The target is a GatB/YqeY domain-containing protein. Its site is mostly helical, with hydrophobic side chains set among lysines and an arginine, and takes in some neighbouring loop residues.

Target sequence: MTLFEQVSKDIVSAMKAKDKVRLQALRNIKKYFIEAKTAPGANDELTDAAALKILAKLAKQGRDTAALYTEQGRPDLAEEEASQAAVIEEYLPRALSAEELEAEIRAIMEETGACSPKDMGKVMGVASKKLAGRADGKAVSELVKRLLAQ

Starting binder, a 69-residue miniprotein: QKSSLSDFRKDLMYELFDKIDDIFETRILRLKYLAPRRGGKGPKVATLALEAERELRAFRKFMDKFFSQ

Predicted starting complex, target first:
Amino acid sequence: MTLFEQVSKDIVSAMKAKDKVRLQALRNIKKYFIEAKTAPGANDELTDAAALKILAKLAKQGRDTAALYTEQGRPDLAEEEASQAAVIEEYLPRALSAEELEAEIRAIMEETGACSPKDMGKVMGVASKKLAGRADGKAVSELVKRLLAQ
Amino acid sequence: QKSSLSDFRKDLMYELFDKIDDIFETRILRLKYLAPRRGGKGPKVATLALEAERELRAFRKFMDKFFSQ
Repeated sequence: MTLFEQVSKDIVSAMKAKDKVRLQALRNIKKYFIEAKTAPGANDELTDAAALKILAKLAKQGRDTAALYTEQGRPDLAEEEASQAAVIEEYLPRALSAEELEAEIRAIMEETGACSPKDMGKVMGVASKKLAGRADGKAVSELVKRLLAQ
Repeated sequence: QKSSLSDFRKDLMYELFDKIDDIFETRILRLKYLAPRRGGKGPKVATLALEAERELRAFRKFMDKFFSQ
């Protein structure tokens, strides 16, 4: 069962349970999935890897927005954003710790034979697919750059 | 397993309404995608997108009423 199908089933369940907050969050997720499926060249297809990237982006945006609302003295709006992010995060795998992320990047470098900064693109291509939904893309990029400069 | 035809029909209604919701979202997204690309027809396509959004909100209100009874 694909992530798209799982979200669709969970929307039906939320409607049956009359869980409006959850229903709103799930419908927002599905909107972005449909957008991806209907983009030029997508042929009404959405892989689980692409869906995980969408979910990770939405979760990060939600957490960043909640932080901004907290900073602005709006904990009411921050809580709403955090609630939406929490629903999204139910579909994501556990985030890698800093130690786990470094180990994964070193394994990718060994697998690809990457040993210098000129190999950055090669490592990032593999890492973005392999680590989708488990690590922040900026953190991955910074770590790869650091490890390749050694 | 199903306990009655009424429960079975209700489950089908939930699934049907979610499919209709998908159709609305797809139409809205395609209209919004086309609006800047229609060579000066942007306002006309934007109006159609707003109308479709209104229709989706009305449909969701109907669904809420239908299932709350």

All structures and binding effects here are computed rather than measured, and may be mistaken. Each design makes substitutions in the binder and is compared with the template, the best design so far.

## Design 1: position 11

Would p.Asp11Arg, in the first helix, likely compromise the binder's hold on the target?

Prediction: Yes, likely compromising it. Asp11 forms a salt bridge with target Lys16, whereas the arginine variant cannot be placed reliably. Bringing two positive side chains together is a plausible cause. The starting design remains the template.

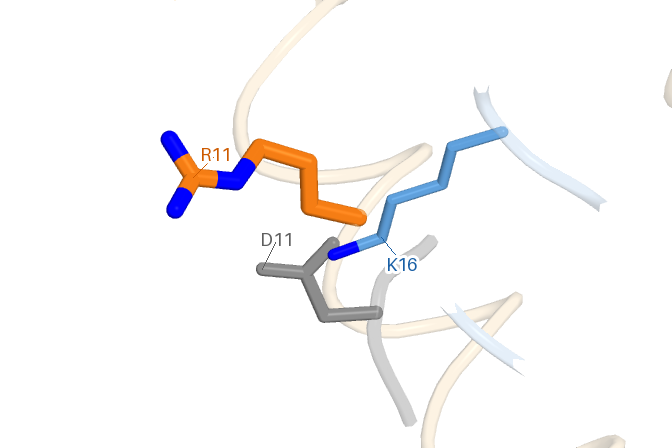
p.Asp11Arg beside target Lys16, with the old side chain gray, the new one orange and target residues blue. Only one of the repeated predictions is pictured each time, with dashes for its possible hydrogen bonds; some don't hold up in repeat predictions, and the text doesn't count them.

## Design 2: position 26

Does p.Thr26Val, in the first helix, push affinity up or down?

Prediction: Up. Thr26 grazes target Ile34 and Thr38, and valine grazes only Ile34. Elsewhere, binder Asp21 loses its salt bridge to target Arg27, and binder Phe67 its backbone hydrogen bond to target Lys18. These contacts do not explain the gain, though a methyl in place of a hydroxyl may suit the helix and the nearby isoleucine. The substitution joins the template.

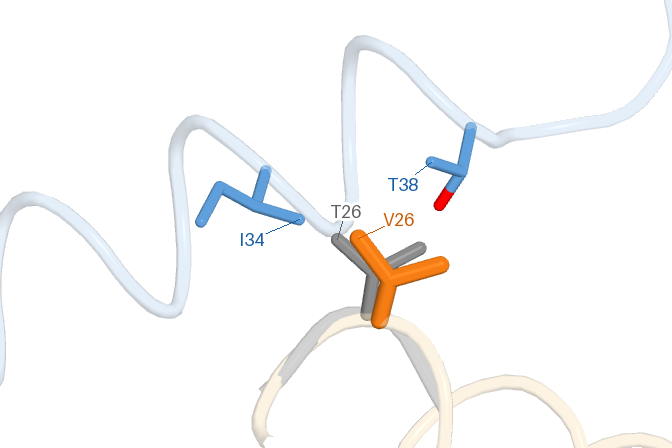
p.Thr26Val with target Ile34 and Thr38.

## Design 3: position 29

Would you expect p.Leu29Phe, a turn further along, to help the binder engage the target?

Prediction: Yes, it should help. Leu29 rests on target Ile34 and Glu35, while phenylalanine lies against Glu35, Thr38 and Ala39. Binder Glu25 now meets target Ile34, and binder Arg30 meets target Thr38. The broad ring probably covers this helix end better. The template now carries Val26 and Phe29.

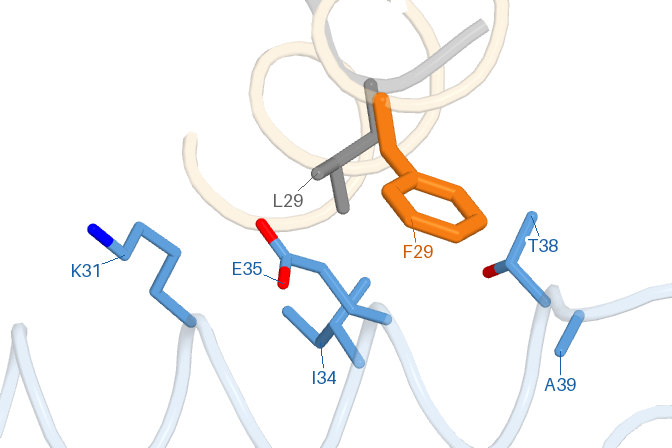
p.Leu29Phe with target Lys31, Ile34, Glu35, Thr38 and Ala39.

## Design 4: position 30

Is p.Arg30Lys, in the first helix, likely to compromise the binder's hold?

Prediction: Unlikely; the hold probably stays about the same. Both residues lean on target Thr38, suggesting that either long, positive side chain serves. The template keeps arginine.

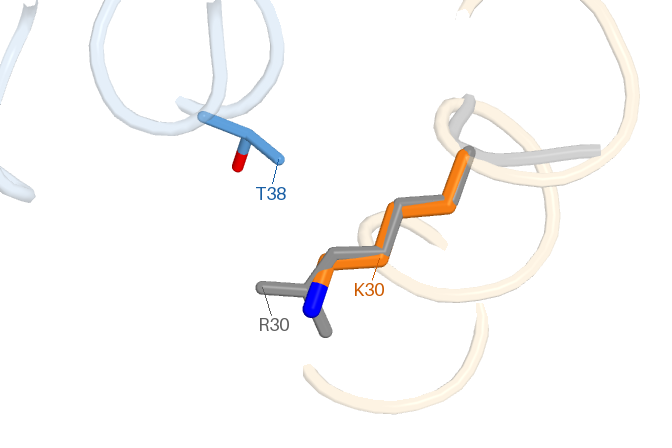
p.Arg30Lys with target Thr38.

## Design 5: position 26

Which way does p.Val26Phe move affinity?

Prediction: Down, by a large margin. In the current template, Val26 lightly brushes target Ile34 and Thr38. Phenylalanine presses on Thr38, but binder Glu25 loses contact with Ile34, and binder Arg30 with Thr38. The ring seems too bulky, gaining its contact at its neighbours' expense. Valine stays.

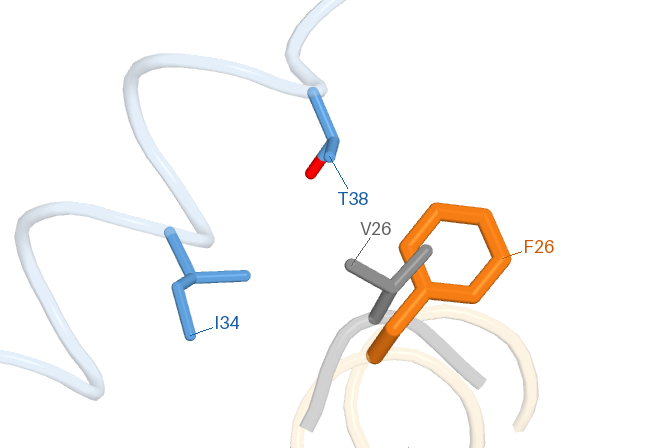
p.Val26Phe with target Ile34 and Thr38.

## Design 6: position 60

Should p.Arg60Glu, in the second helix, help the binder engage?

Prediction: No, it should greatly hinder engagement. Arg60 lies against target Arg27 despite their like charges, so an acid looks attractive. Yet the glutamate variant has no dependable binding position. Arginines can stack their flat ends, and such packing may matter more here than charge. The template is unchanged.

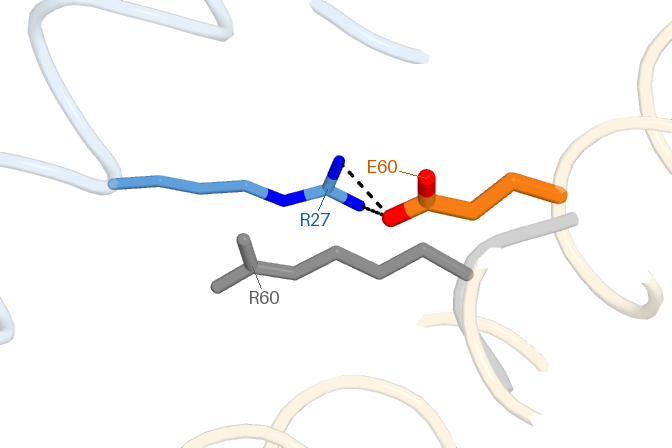
p.Arg60Glu with target Arg27.

## Design 7: position 18

Would p.Asp18Phe, in the first helix, likely weaken the hold on the target?

Prediction: Yes, and probably severely. Asp18 forms a salt bridge with target Lys30. A phenyl ring cannot pair with that charge, which may be why the model finds no convincing complex. Aspartate stays.

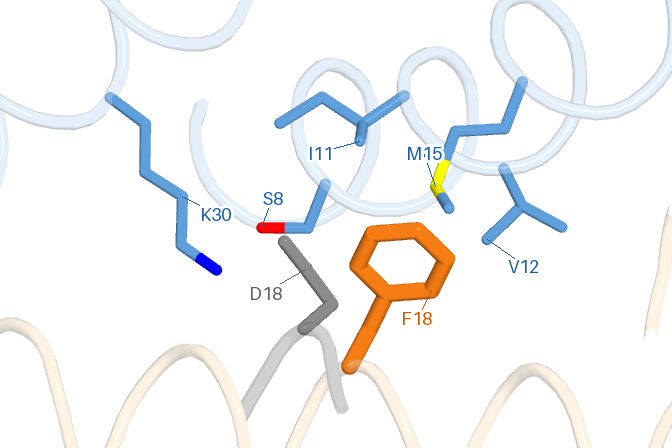
p.Asp18Phe with target Ser8, Ile11, Val12, Met15 and Lys30.

## Design 8: position 60

What is your view of p.Arg60Gln: does affinity rise or fall?

Prediction: It falls steeply. Neutral glutamine would remove the like-charge pairing with target Arg27, but its variant cannot be docked with confidence. Since glutamate fares similarly, the loss of arginine itself, perhaps its reach and flat end, is the likelier cause. Arg60 is retained.

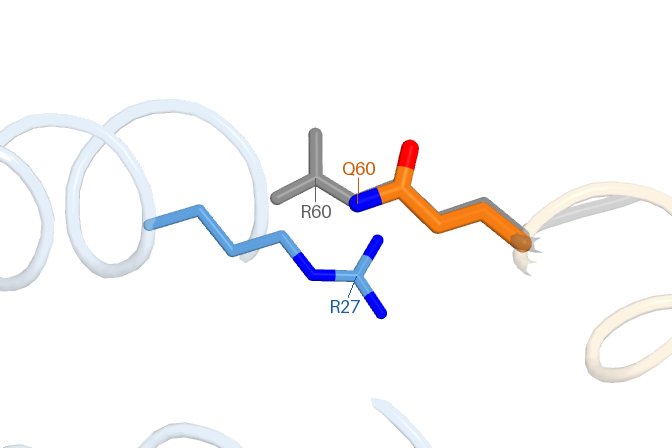
p.Arg60Gln laid onto the template's pose, with target Arg27.

## Design 9: position 18

Would you expect p.Asp18Leu to help engagement?

Prediction: No, it should hinder it. Leucine trades the salt bridge with target Lys30 for packing against target Ser8 and Ile11. Binder Met63 and Phe67 reach target Met15, while binder Asp22 stops packing against Lys30. The new contacts apparently do not repay what is lost around that lysine. The template keeps Asp18.

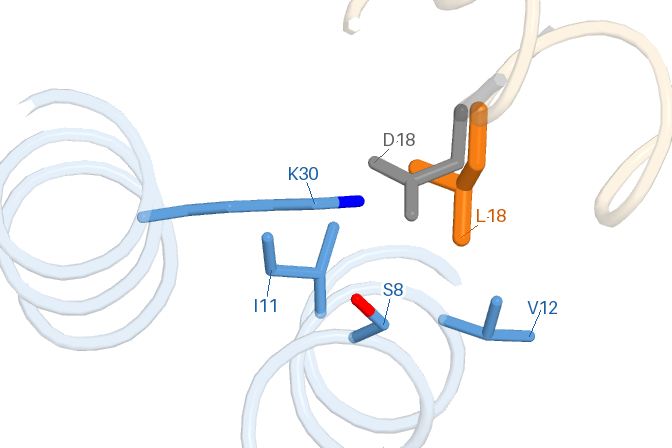
p.Asp18Leu with target Ser8, Ile11, Val12 and Lys30.

## Design 10: position 14

Is p.Tyr14Asp, in the first helix, likely to compromise the hold?

Prediction: Yes, likely by a great deal. Tyr14 spreads across target Val12, Met15 and Lys16, and with aspartate no trustworthy arrangement emerges. An acid might pair with the lysine, but is presumably too short and polar to cover the hydrophobic surface. Tyrosine stays.

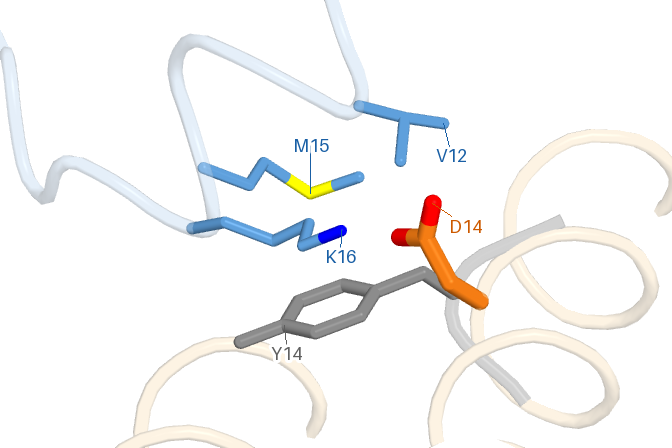
p.Tyr14Asp laid onto the template's pose, with target Val12, Met15 and Lys16.

## Design 11: positions 18, 21 and 67

Together, do p.Asp18Phe and p.Asp21Glu in the first helix and p.Phe67Leu in the second push affinity up or down?

Prediction: Down. Phe18 gives up the salt bridge to target Lys30 and nestles against target Ile11, Val12, Met15 and Leu23. Glu21 forms a salt bridge with target Arg27, which Asp21 only skims. Leu67 meets target Met15, where Phe67 has no lasting contact, and binder Met63 joins it.

The drop is smaller than with p.Asp18Phe alone, so the ring can be accommodated, though neither companion can be credited separately. Losing the Lys30 pairing may still be the main cost. None of the three is kept.

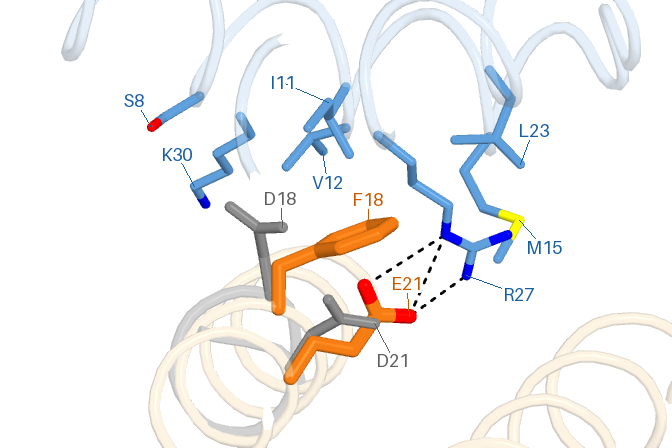
p.Asp18Phe and p.Asp21Glu with target Ser8, Ile11, Val12, Met15, Leu23, Arg27 and Lys30.

## Design 12: position 22

Should p.Asp22Glu, in the first helix, help the binder engage?

Prediction: No, it should hinder engagement. Like aspartate, glutamate packs against target Lys30 and Ile34 and forms a salt bridge with Lys30. It also reaches target Phe4. The contacts do not account for the decline, though a longer, more flexible side chain may cost more to hold still. Asp22 stays.

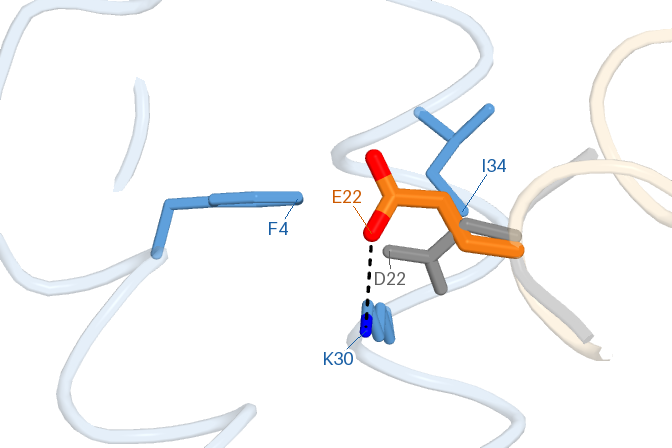
p.Asp22Glu with target Phe4, Lys30 and Ile34.

## Design 13: position 14

Would p.Tyr14His likely loosen the binder's hold?

Prediction: Yes, likely a great deal. Tyrosine's packing on target Val12, Met15 and Lys16 gives way to an uncertain placement of the binder. Histidine is aromatic, but smaller and more polar. Together with the aspartate result, this suggests the patch needs a large, mostly hydrophobic ring. The template is unchanged.

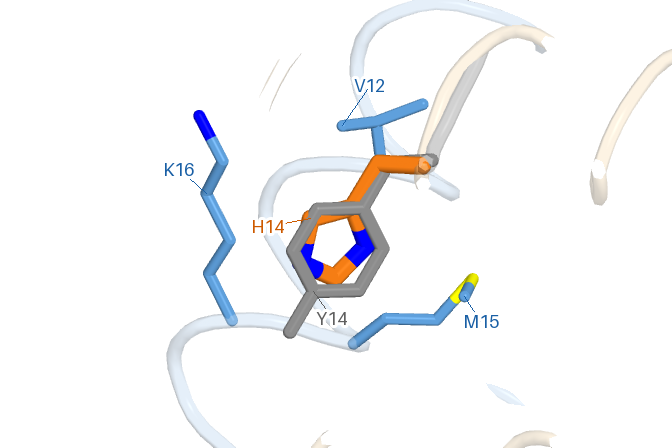
p.Tyr14His with target Val12, Met15 and Lys16.

## Design 14: positions 11, 18 and 49

Which way does affinity go with p.Asp11Glu and p.Asp18Phe in the first helix and p.Ala49Ile in the second?

Prediction: Sharply down. In the template, Asp11 and Asp18 pair with target Lys16 and Lys30 respectively, and Ala49 has no stable contact with the target. The variant yields no reliable complex. Because p.Asp18Phe alone gives a similar result, little can be inferred about the other two. All three are set aside.

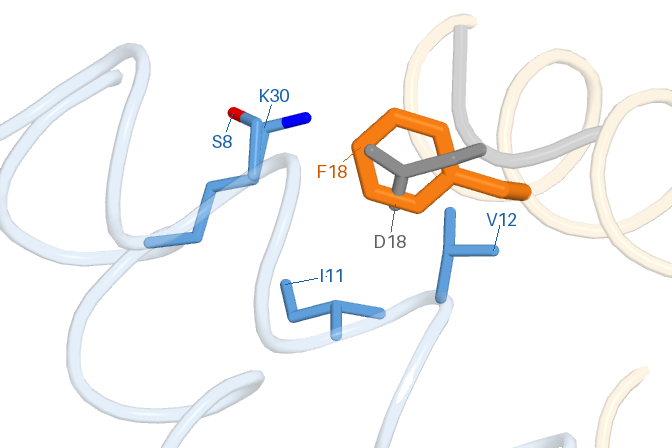
p.Asp18Phe with target Ser8, Ile11, Val12 and Lys30.

## Design 15: position 22

Would you expect p.Asp22Ala to help engagement?

Prediction: No, it should hinder it. Alanine loses the salt bridge with target Lys30 and only brushes Lys30 and Ile34. A new salt bridge between binder Asp64 and target Lys20 does not appear to compensate. With glutamate also worse, this position seems to need both aspartate's charge and its length. Aspartate is retained.

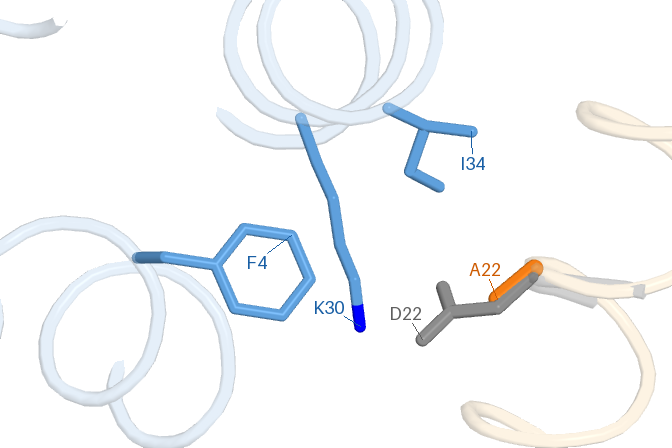
p.Asp22Ala with target Phe4, Lys30 and Ile34.

## Design 16: position 26

Is p.Val26Ala likely to compromise the hold?

Prediction: Unlikely; the hold probably stays much the same. Alanine, like valine, just grazes target Ile34 and Thr38. Given the threonine and phenylalanine results, being small and nonpolar seems to matter more here than close packing. The template keeps valine.

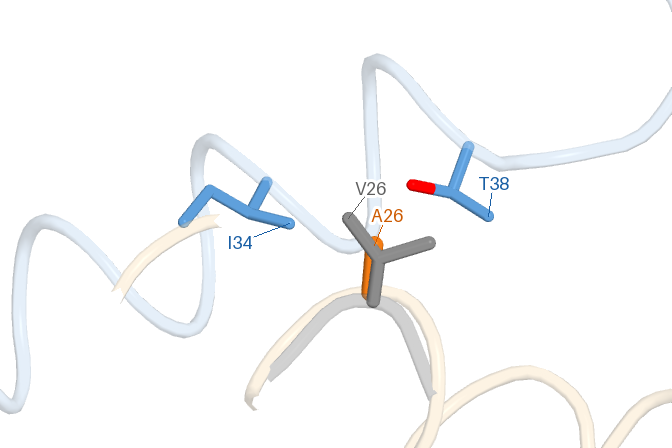
p.Val26Ala with target Ile34 and Thr38.

## Design 17: positions 7, 11 and 36

Do p.Asp7Glu, p.Asp11Gln and p.Pro36Ala, all in the first helix, together push affinity up or down?

Prediction: Up. Gln11 replaces the salt bridge to target Lys16 with a hydrogen bond, so a negative charge there is not essential. Positions 7 and 36 make no steady contact with the target before or after, but binder Tyr33 now rests on target Pro40. Removing a proline may regularize the helix near Tyr33, although no single substitution can be credited. All three join the template.

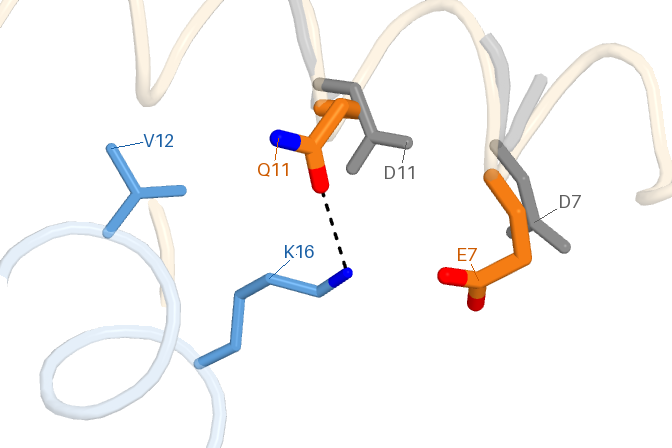
p.Asp11Gln and p.Asp7Glu with target Val12 and Lys16.

## The best design

Design 17 is the best overall, carrying p.Asp7Glu, p.Asp11Gln, p.Thr26Val, p.Leu29Phe and p.Pro36Ala. It is predicted to bind far better than the starting design, with a confidently modelled interface in which binder Asp21 again forms a salt bridge with target Arg27.

Final sequence: QKSSLSEFRKQLMYELFDKIDDIFEVRIFRLKYLAARRGGKGPKVATLALEAERELRAFRKFMDKFFSQ

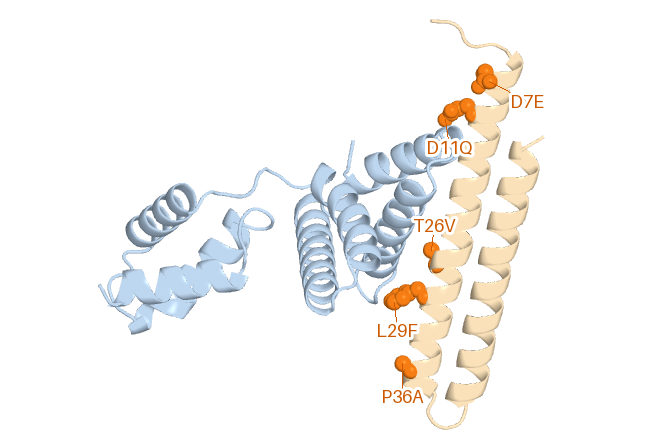
The whole final complex, with the target pale blue, the binder pale orange and side chains that differ from the start as orange spheres.

## What this target wants

The predictions favor a binder whose first helix carries most of the interface. At one end, they favor a large ring, Tyr14, over target Val12, Met15 and Lys16, and a hydrogen-bond acceptor such as Gln11 for Lys16. In the middle, they favor the short acids Asp18 and Asp22 at target Lys30, with binder Asp21 and the second helix's Arg60 meeting target Arg27.

Further along, they favor a small nonpolar residue at binder position 26, near target Ile34, and Phe29 across target Glu35, Thr38 and Ala39. Arginine or lysine serves at position 30. Binder Glu25 and Tyr33 add packing, though neither is varied here.

The predictions disfavor arginine at binder position 11, smaller polar residues at 14, hydrophobic replacements at 18, glutamate or alanine at 22, and a bulky ring at 26. They also weigh against swapping Arg60 for glutamate or glutamine, however unpromising its like-charge contact looks.